Mutations in a 79-residue minibinder against a Natronococcus helix-turn-helix transcriptional regulator

Target sequence: MSDTKQSERSVPIEDVGPQRETLLETLVLLEGEAHTPRLREADIPDGTALYHLGKLEEWGAIMRVGEERVGGGDKATVWAITDDGRDALEELRDRDETPPTVYELQRELEEKETRINELEETLDRVRAEFNKFAHVVEQHEKELGVIDRSELEELDGSE

Starting binder sequence: SKAERLAEEAKKLFQEALKGIEDAKKLVKRLKKKKPKSKKLKKLIEKNIKIAEKFAKLFKEAMREAAEIYRELEKILSN

Predicted complex (target, then binder):
Amino acid sequence: MSDTKQSERSVPIEDVGPQRETLLETLVLLEGEAHTPRLREADIPDGTALYHLGKLEEWGAIMRVGEERVGGGDKATVWAITDDGRDALEELRDRDETPPTVYELQRELEEKETRINELEETLDRVRAEFNKFAHVVEQHEKELGVIDRSELEELDGSE
Amino acid sequence: SKAERLAEEAKKLFQEALKGIEDAKKLVKRLKKKKPKSKKLKKLIEKNIKIAEKFAKLFKEAMREAAEIYRELEKILSN
Repeated sequence: MSDTKQSERSVPIEDVGPQRETLLETLVLLEGEAHTPRLREADIPDGTALYHLGKLEEWGAIMRVGEERVGGGDKATVWAITDDGRDALEELRDRDETPPTVYELQRELEEKETRINELEETLDRVRAEFNKFAHVVEQHEKELGVIDRSELEELDGSE
Repeated sequence: SKAERLAEEAKKLFQEALKGIEDAKKLVKRLKKKKPKSKKLKKLIEKNIKIAEKFAKLFKEAMREAAEIYRELEKILSN
């Protein structure tokens, strides 16, 4: 009786821990597909992503859909979330639901909109400051390249 | 709906933040490949690596917030 779980529940929801849920969520946020290096940038401890991806694949929540070259020529697996993976994510979300009132819903949407606006402003600032920093680093690299070459020429021409 | 629009906005912010992480880490990788010939140059490169890593962390904090907002909106949308 207690073991009559049906085959249509192939993803063991109770074994989808926070990190596996984060990987599924990240795939959704990236439009359904992402290569492994991109998924490692999710909030996952280093070195654990492949283990969790392996479990999700074993359960049919994700699948390999190709390979992509990342950087200098190494190929990385491209993963896609499956319908079973989407269903599992939805089921995990539903387990915590107490239906909100109309008033609570309006308050939640206003709160989310405020957070989104603040996040956009923060991200714009961080991006702008990063771009300024990256430009400074480029100037440092150009100036130091000139200095290094000049020092080598001085040593060669020194008598 | 408003919830759908906000969820799409959160998704876009997530993708932008993730791109920022990738950009900052590429800069770290580029700087780590430098082979400085002087102690002064080595110290400058090390300082720039630490600053780039700080930006990666800031982008990651933004990515986390975007994901949290998206998750909360998806709960609303699933009802």

The binder consists of two helices joined by a loop, and it meets two parts of the regulator. One is a long helical stretch of the target, from Leu105 to Leu144, where nonpolar residues such as Ile116, Leu123, Phe130 and Phe133 lie among charged ones. The other, near the target's N terminus, combines Leu29 and Leu30 with several acidic residues. The binder's C-terminal end also reaches the area around target Arg93.

Binding has not been measured; all structures and outcomes here are computed predictions. Each design mutates the parent sequence, meaning the best binder so far, which is initially the starting sequence.

1. Given p.Ala10Ser/p.Ala52Phe, the binder will likely bind about as well as the parent sequence. Ser10, like the alanine, only grazes target Ile116. In helix 2, Ala52 rests against target Phe133, and the phenylalanine also reaches Phe130, Ala134 and Val137. Binder Ala24, Leu27 and Asn48 lose contacts with the same aromatic patch, so the new ring may simply replace packing that its neighbors supplied. Neither mutation is kept.

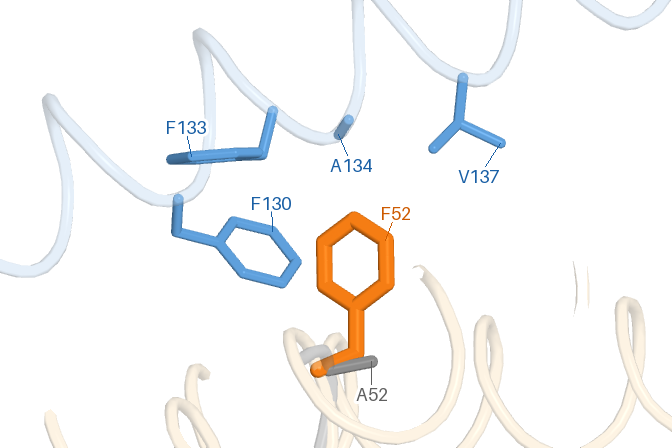
The p.Ala52Phe site, with the old side chain in gray, the new one in orange and target Phe130, Phe133, Ala134 and Val137 in blue. Each close-up shows one of several predicted models, with close polar atoms joined by dashes; the text follows the consensus of the predictions, so the two can differ.

2. Prediction places p.Leu41Val/p.Tyr70Phe level with the parent sequence, which stays in place. The shorter Val41 still meets target Leu144, and Phe70 lies against target Val28 and Leu29 as the tyrosine does. Both mutations preserve nonpolar contact, and the tyrosine hydroxyl appears dispensable.

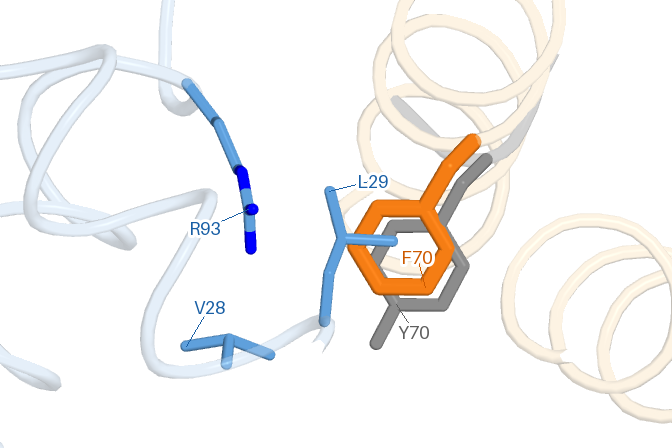
The p.Tyr70Phe site with target Val28, Leu29 and Arg93.

3. The p.Ala17Ser variant is predicted to keep its affinity and is not carried forward. Ala17, in helix 1, sits against target Leu123, whereas the more polar serine makes only marginal contact. This small piece of packing seems to contribute little by itself.

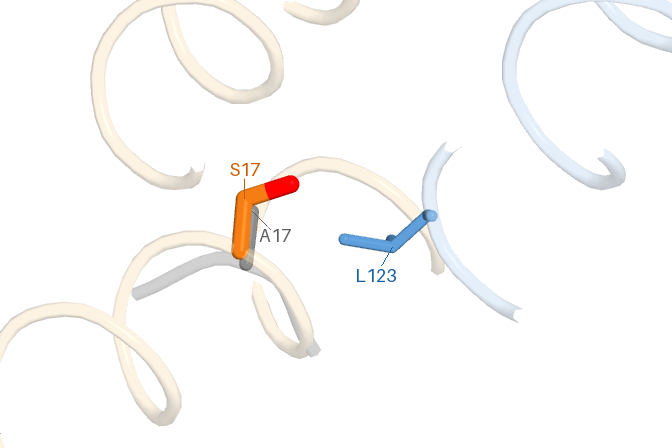
The p.Ala17Ser site with target Leu123.

4. Computed binding by the p.Glu16Pro/p.Ala62Ile variant resembles that of the parent sequence. Position 16 remains at the fringe of the interface. Ile62 turns the alanine's glancing contact into packing against target Leu119, Thr122, Leu123 and Val126. However, binder Leu13 loses target Leu123, and binder Gln15 trades its hydrogen bonds for packing. These losses, or the strain of a proline within helix 1, may offset the gain. Neither mutation is kept.

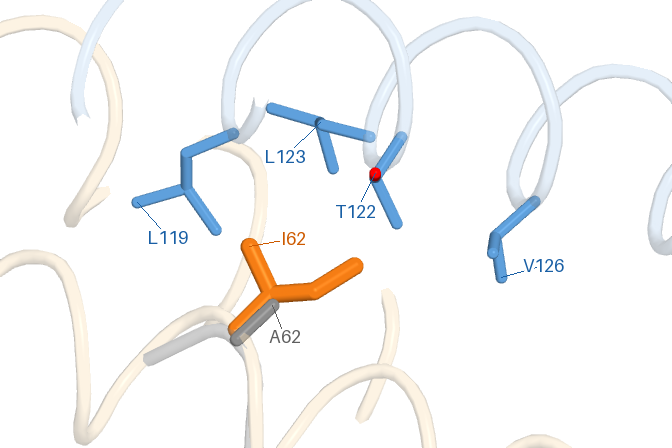
The p.Ala62Ile site with target Leu119, Thr122, Leu123 and Val126.

5. The pair p.Glu9Gln/p.Asn48Tyr is expected to leave affinity intact. Gln9 settles against target Ile116, which the glutamate hardly reaches. Tyr48 retains the asparagine's contacts with target Phe133 and Val137 and adds packing and a hydrogen bond to His140. Binder Leu44 and Ala52 lose their contacts with target His140 and Phe133, respectively, again suggesting an exchange among neighbors. The parent sequence stands.

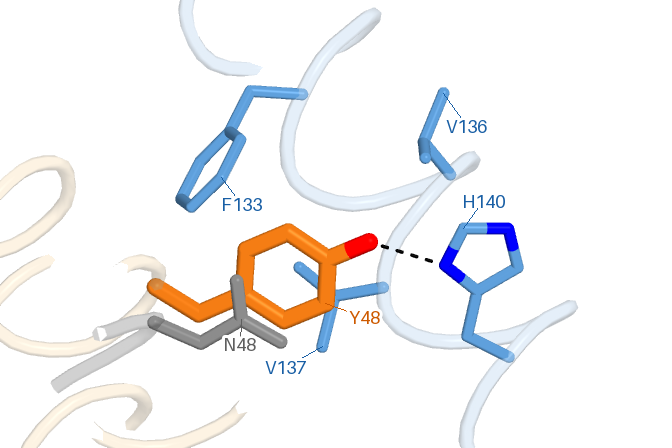
The p.Asn48Tyr site with target Phe133, Val136, Val137 and His140.

6. The modeled complex suggests that p.Gln15Phe makes little difference to binding, and it is not adopted. Gln15, in helix 1, forms hydrogen bonds to target Glu31 and the backbone of target Leu29. Phenylalanine cannot make these and instead lies against target Leu30, which binder Leu18 no longer contacts. The polar and nonpolar arrangements appear to serve about equally.

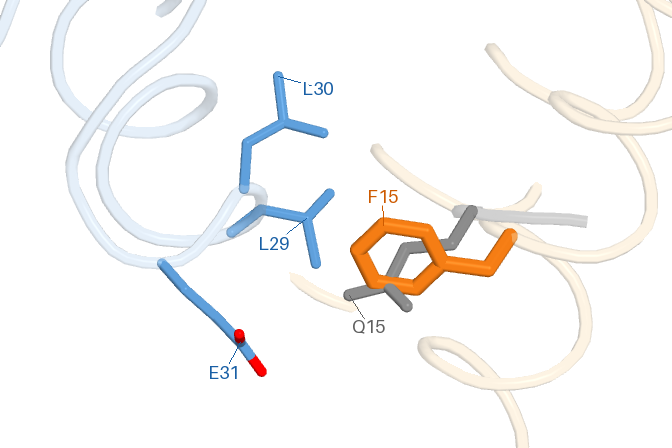
The p.Gln15Phe site with target Leu29, Leu30 and Glu31.

7. With p.Leu73Thr, the binder will likely bind no differently, so the parent sequence is retained. Leu73, late in helix 2, leans on target Lys112, which the shorter threonine scarcely reaches. New packing of binder Glu9 on target Ile116 and binder Ile76 on target Leu109 may compensate.

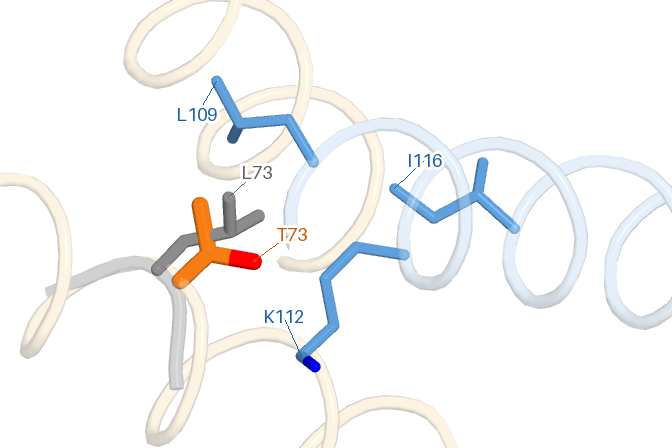
The p.Leu73Thr site with target Leu109, Lys112 and Ile116.

8. Prediction places p.Asp23Glu/p.Glu74Met above the parent sequence. In helix 1, Glu23 keeps the aspartate's packing against target Phe130, although the salt bridge to target Arg127 is absent from this model. In helix 2, Met74 lies against target Arg93, which Glu74 only brushes. Methionine can pack along an arginine side chain, and it removes a negative charge near a largely acidic target. Either effect could help, but neither mutation is tested alone. This design becomes the parent sequence.

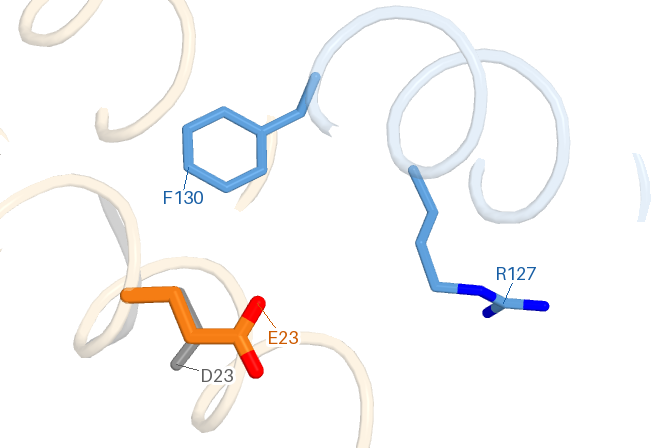
The p.Asp23Glu site with target Arg127 and Phe130.

9. The p.Ala24Glu variant is predicted to lose affinity and is discarded. Ala24, in helix 1, fits against target Phe130; glutamate gives up that contact and only skims target Val137. Binder Lys34 also parts from target Glu141, and binder Leu13 from target Leu123. A larger, charged side chain probably fits poorly against this nonpolar patch and shifts the binder.

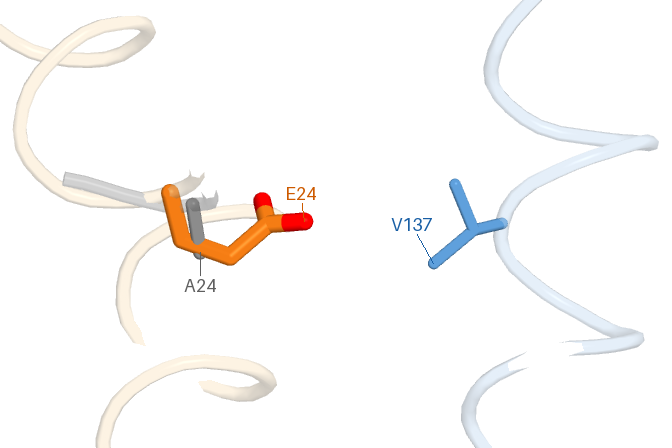
The p.Ala24Glu site with target Val137, showing the old binder superimposed on the new pose.

10. Computed binding by the p.Lys34Asn variant trails that of the parent sequence, so lysine stays. From the binder's loop, Lys34 packs against target Glu141 and forms a salt bridge with it, while the short, neutral asparagine finds no stable partner. Farther away, binder Ile21 loses target Glu41 and binder Arg64 loses target Asp43. The loop's charge pair may therefore help to seat the whole binder.

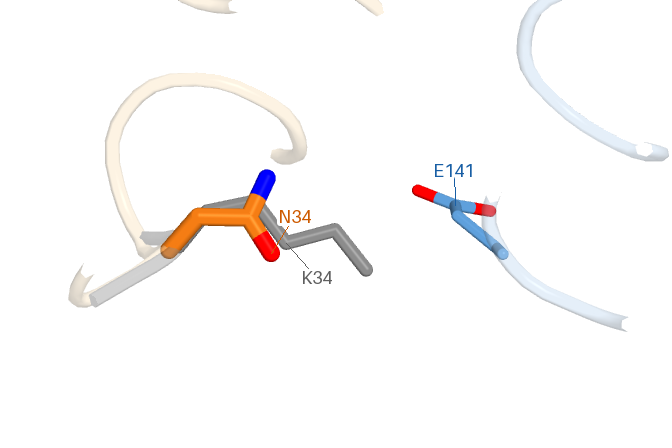
The p.Lys34Asn site with target Glu141.

11. The p.Arg30Ile mutation is expected to leave affinity much as it is and is not kept. Arg30, late in helix 1, also forms a salt bridge with target Glu141, and isoleucine makes no lasting target contact. No other contact is lost, which suggests that binder Lys34 is a sufficient partner for this glutamate.

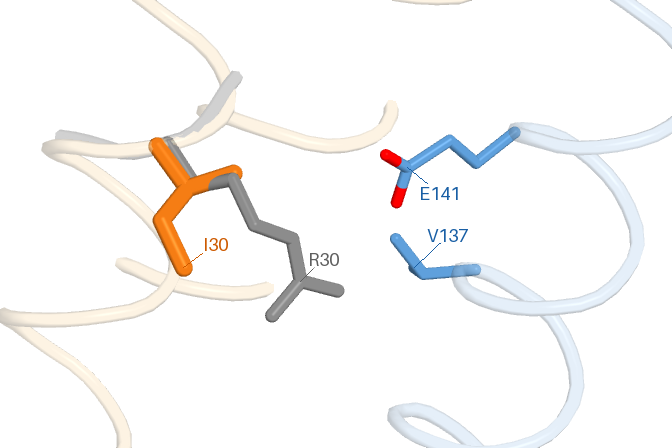
The p.Arg30Ile site with target Val137 and Glu141.

12. The modeled complex suggests that p.Leu13Asp/p.Arg30Lys loosens binding, and the pair is discarded. Lys30 preserves the salt bridge to target Glu141. Asp13, like the leucine, contacts target Leu119, Glu120 and Leu123, but it places a carboxylate beside nonpolar side chains and close to the like charge of Glu120. Binder Phe14, Ala17 and Ile21 also lose packing along helix 1. Since position 30 tolerates even isoleucine, Asp13 is the likelier cause, though it is not tested alone.

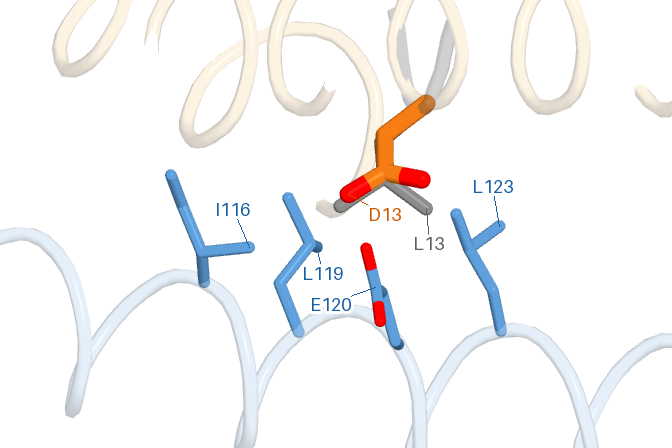
The p.Leu13Asp site with target Ile116, Leu119, Glu120 and Leu123.

13. Given p.Phe14Val/p.Ile69Val, the binder will likely bind much as the parent sequence does. Phe14 spans target Thr26, Leu29 and Leu30, of which valine retains only Leu29. Val69 keeps the isoleucine's contacts with target Lys112, Arg115 and Ile116. Binder Gln15 loses its hydrogen bonds, but new packing by binder Ala10, Met63 and Ser78 may balance the losses. Neither mutation is kept.

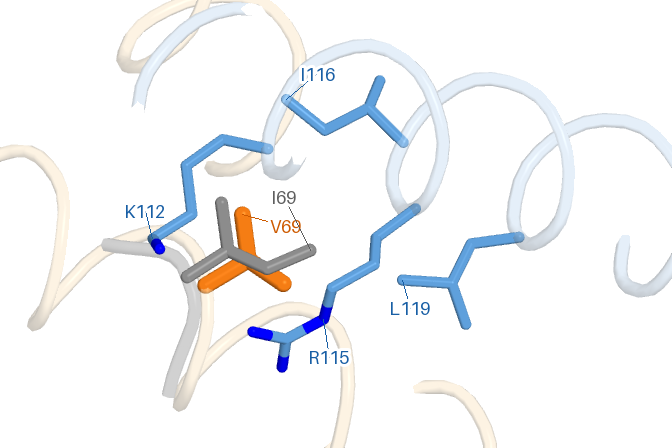
The p.Ile69Val site with target Lys112, Arg115, Ile116 and Leu119.

14. Prediction puts p.Phe59Ala level with the parent sequence, which is retained. Phe59, in the middle of helix 2, covers target Leu123, Val126, Arg127 and Phe130, and alanine holds none of these contacts. The contacts do not explain why removing the ring costs so little.

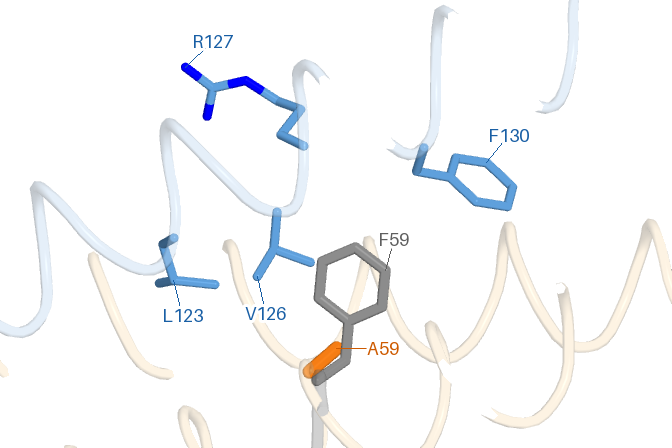
The p.Phe59Ala site with target Leu123, Val126, Arg127 and Phe130.

15. The p.Ala52Leu/p.Glu65Asp variant is predicted to keep its affinity and is not adopted. Leu52 extends the alanine's contact with target Phe133 to Phe130 and Val137, while binder Leu27 loses target Phe133. As in design 1, added bulk here seems to redistribute packing. Asp65 still meets target Leu119 but lacks the longer glutamate's salt bridge to target Arg115, so opposing effects may also cancel.

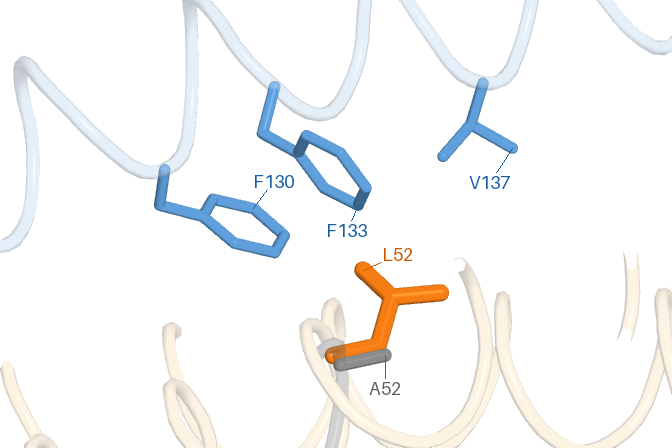
The p.Ala52Leu site with target Phe130, Phe133 and Val137.

16. Computed binding by the p.Tyr70Val variant is similar to that of the parent sequence, and tyrosine stays. Valine keeps the contact with target Leu29 but loses Val28. Binder Lys11 and Gln15 lose their polar links to target Glu31, while binder Ala10 and Ile76 gain packing. Together with design 2, this suggests that position 70 can do without an aromatic ring.

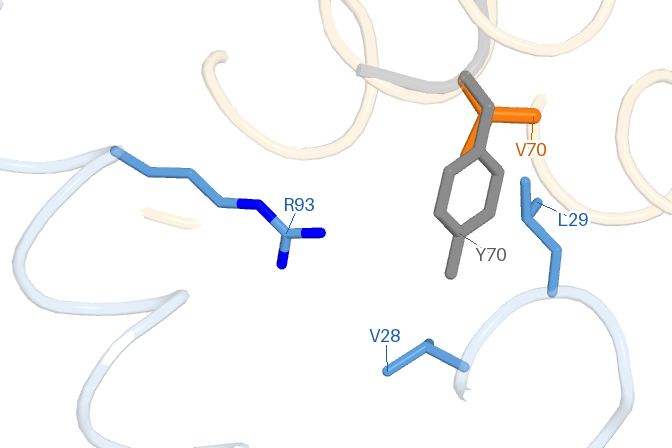
The p.Tyr70Val site with target Val28, Leu29 and Arg93.

17. The pair p.Arg64Pro/p.Glu72Asp is expected to lower affinity and is discarded. Pro64 abolishes the arginine's packing and salt bridge with target Asp43 and may distort helix 2. Glu72 pairs with target Lys112 and Arg115, whereas the shorter aspartate keeps only Lys112 and sits near the like charge of target Glu108. Either mutation, or both, could be responsible.

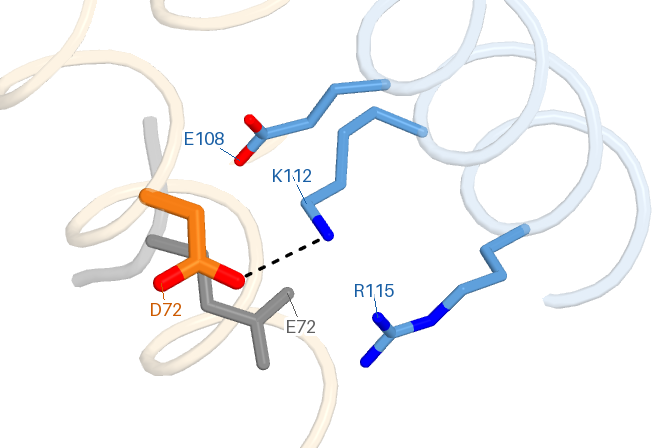
The p.Glu72Asp site with target Glu108, Lys112 and Arg115.

18. The modeled complex suggests that p.Ala67Arg tightens binding relative to the parent sequence. Ala67, in helix 2, only grazes target Leu29. Arginine reaches farther, forming a salt bridge with target Glu25 and hydrogen bonds to target Thr26 and the backbone of target Ala42. Its long, positive side chain appears well suited to this cluster of oxygen atoms, outweighing some packing lost by binder Ile21, Arg64 and Tyr70. The mutation is kept.

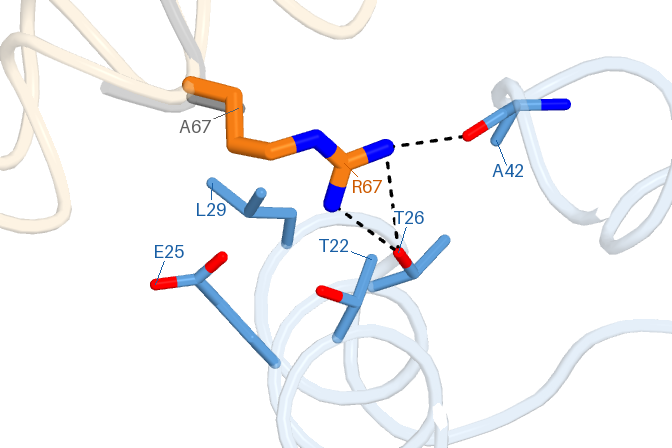
The p.Ala67Arg site with target Thr22, Glu25, Thr26, Leu29 and Ala42.

The best design overall is design 18, which carries p.Asp23Glu/p.Ala67Arg/p.Glu74Met. It is predicted to bind far better than the starting sequence, and its interface is modeled with confidence. In this complex, binder Glu23 does form a salt bridge with target Arg127.

Final binder sequence: SKAERLAEEAKKLFQEALKGIEEAKKLVKRLKKKKPKSKKLKKLIEKNIKIAEKFAKLFKEAMREAREIYRELMKILSN

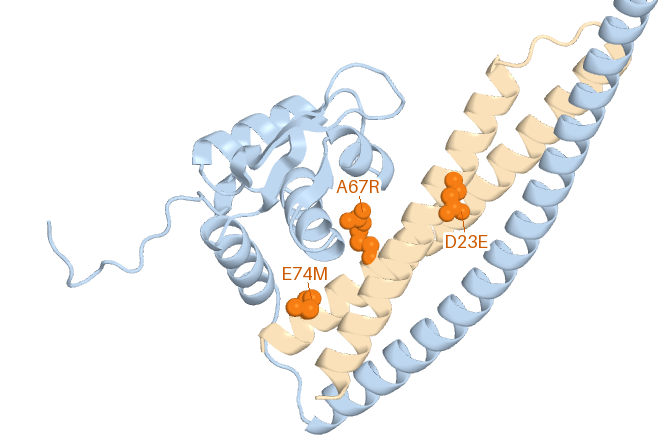
The whole final complex, with the target in pale blue, the binder in pale orange and the side chains from p.Asp23Glu/p.Ala67Arg/p.Glu74Met as orange spheres.

Against this target, the predictions favor a nonpolar binder face bordered by long, basic side chains that reach acidic residues. The clearest cases are binder Arg67, facing target Glu25, Thr26 and Ala42, and binder Lys34, facing target Glu141. Evidence from paired mutations also favors Glu23 together with Met74, and retaining Arg64 toward target Asp43 and Glu72 toward target Lys112 and Arg115. Along the target's long helix, the models prefer a hydrophobic residue at binder position 13 and a small, uncharged one at position 24.

Extra bulk at binder positions 48, 52 and 62 brings no predicted gain in the combinations tried, and positions 15, 17, 30, 59, 70 and 73 tolerate the single mutations made there. The predictions disfavor carboxylates against the nonpolar patches around target Leu123 and Phe130, loss of the loop lysine, and a proline at binder position 64 combined with a shorter acid at position 72.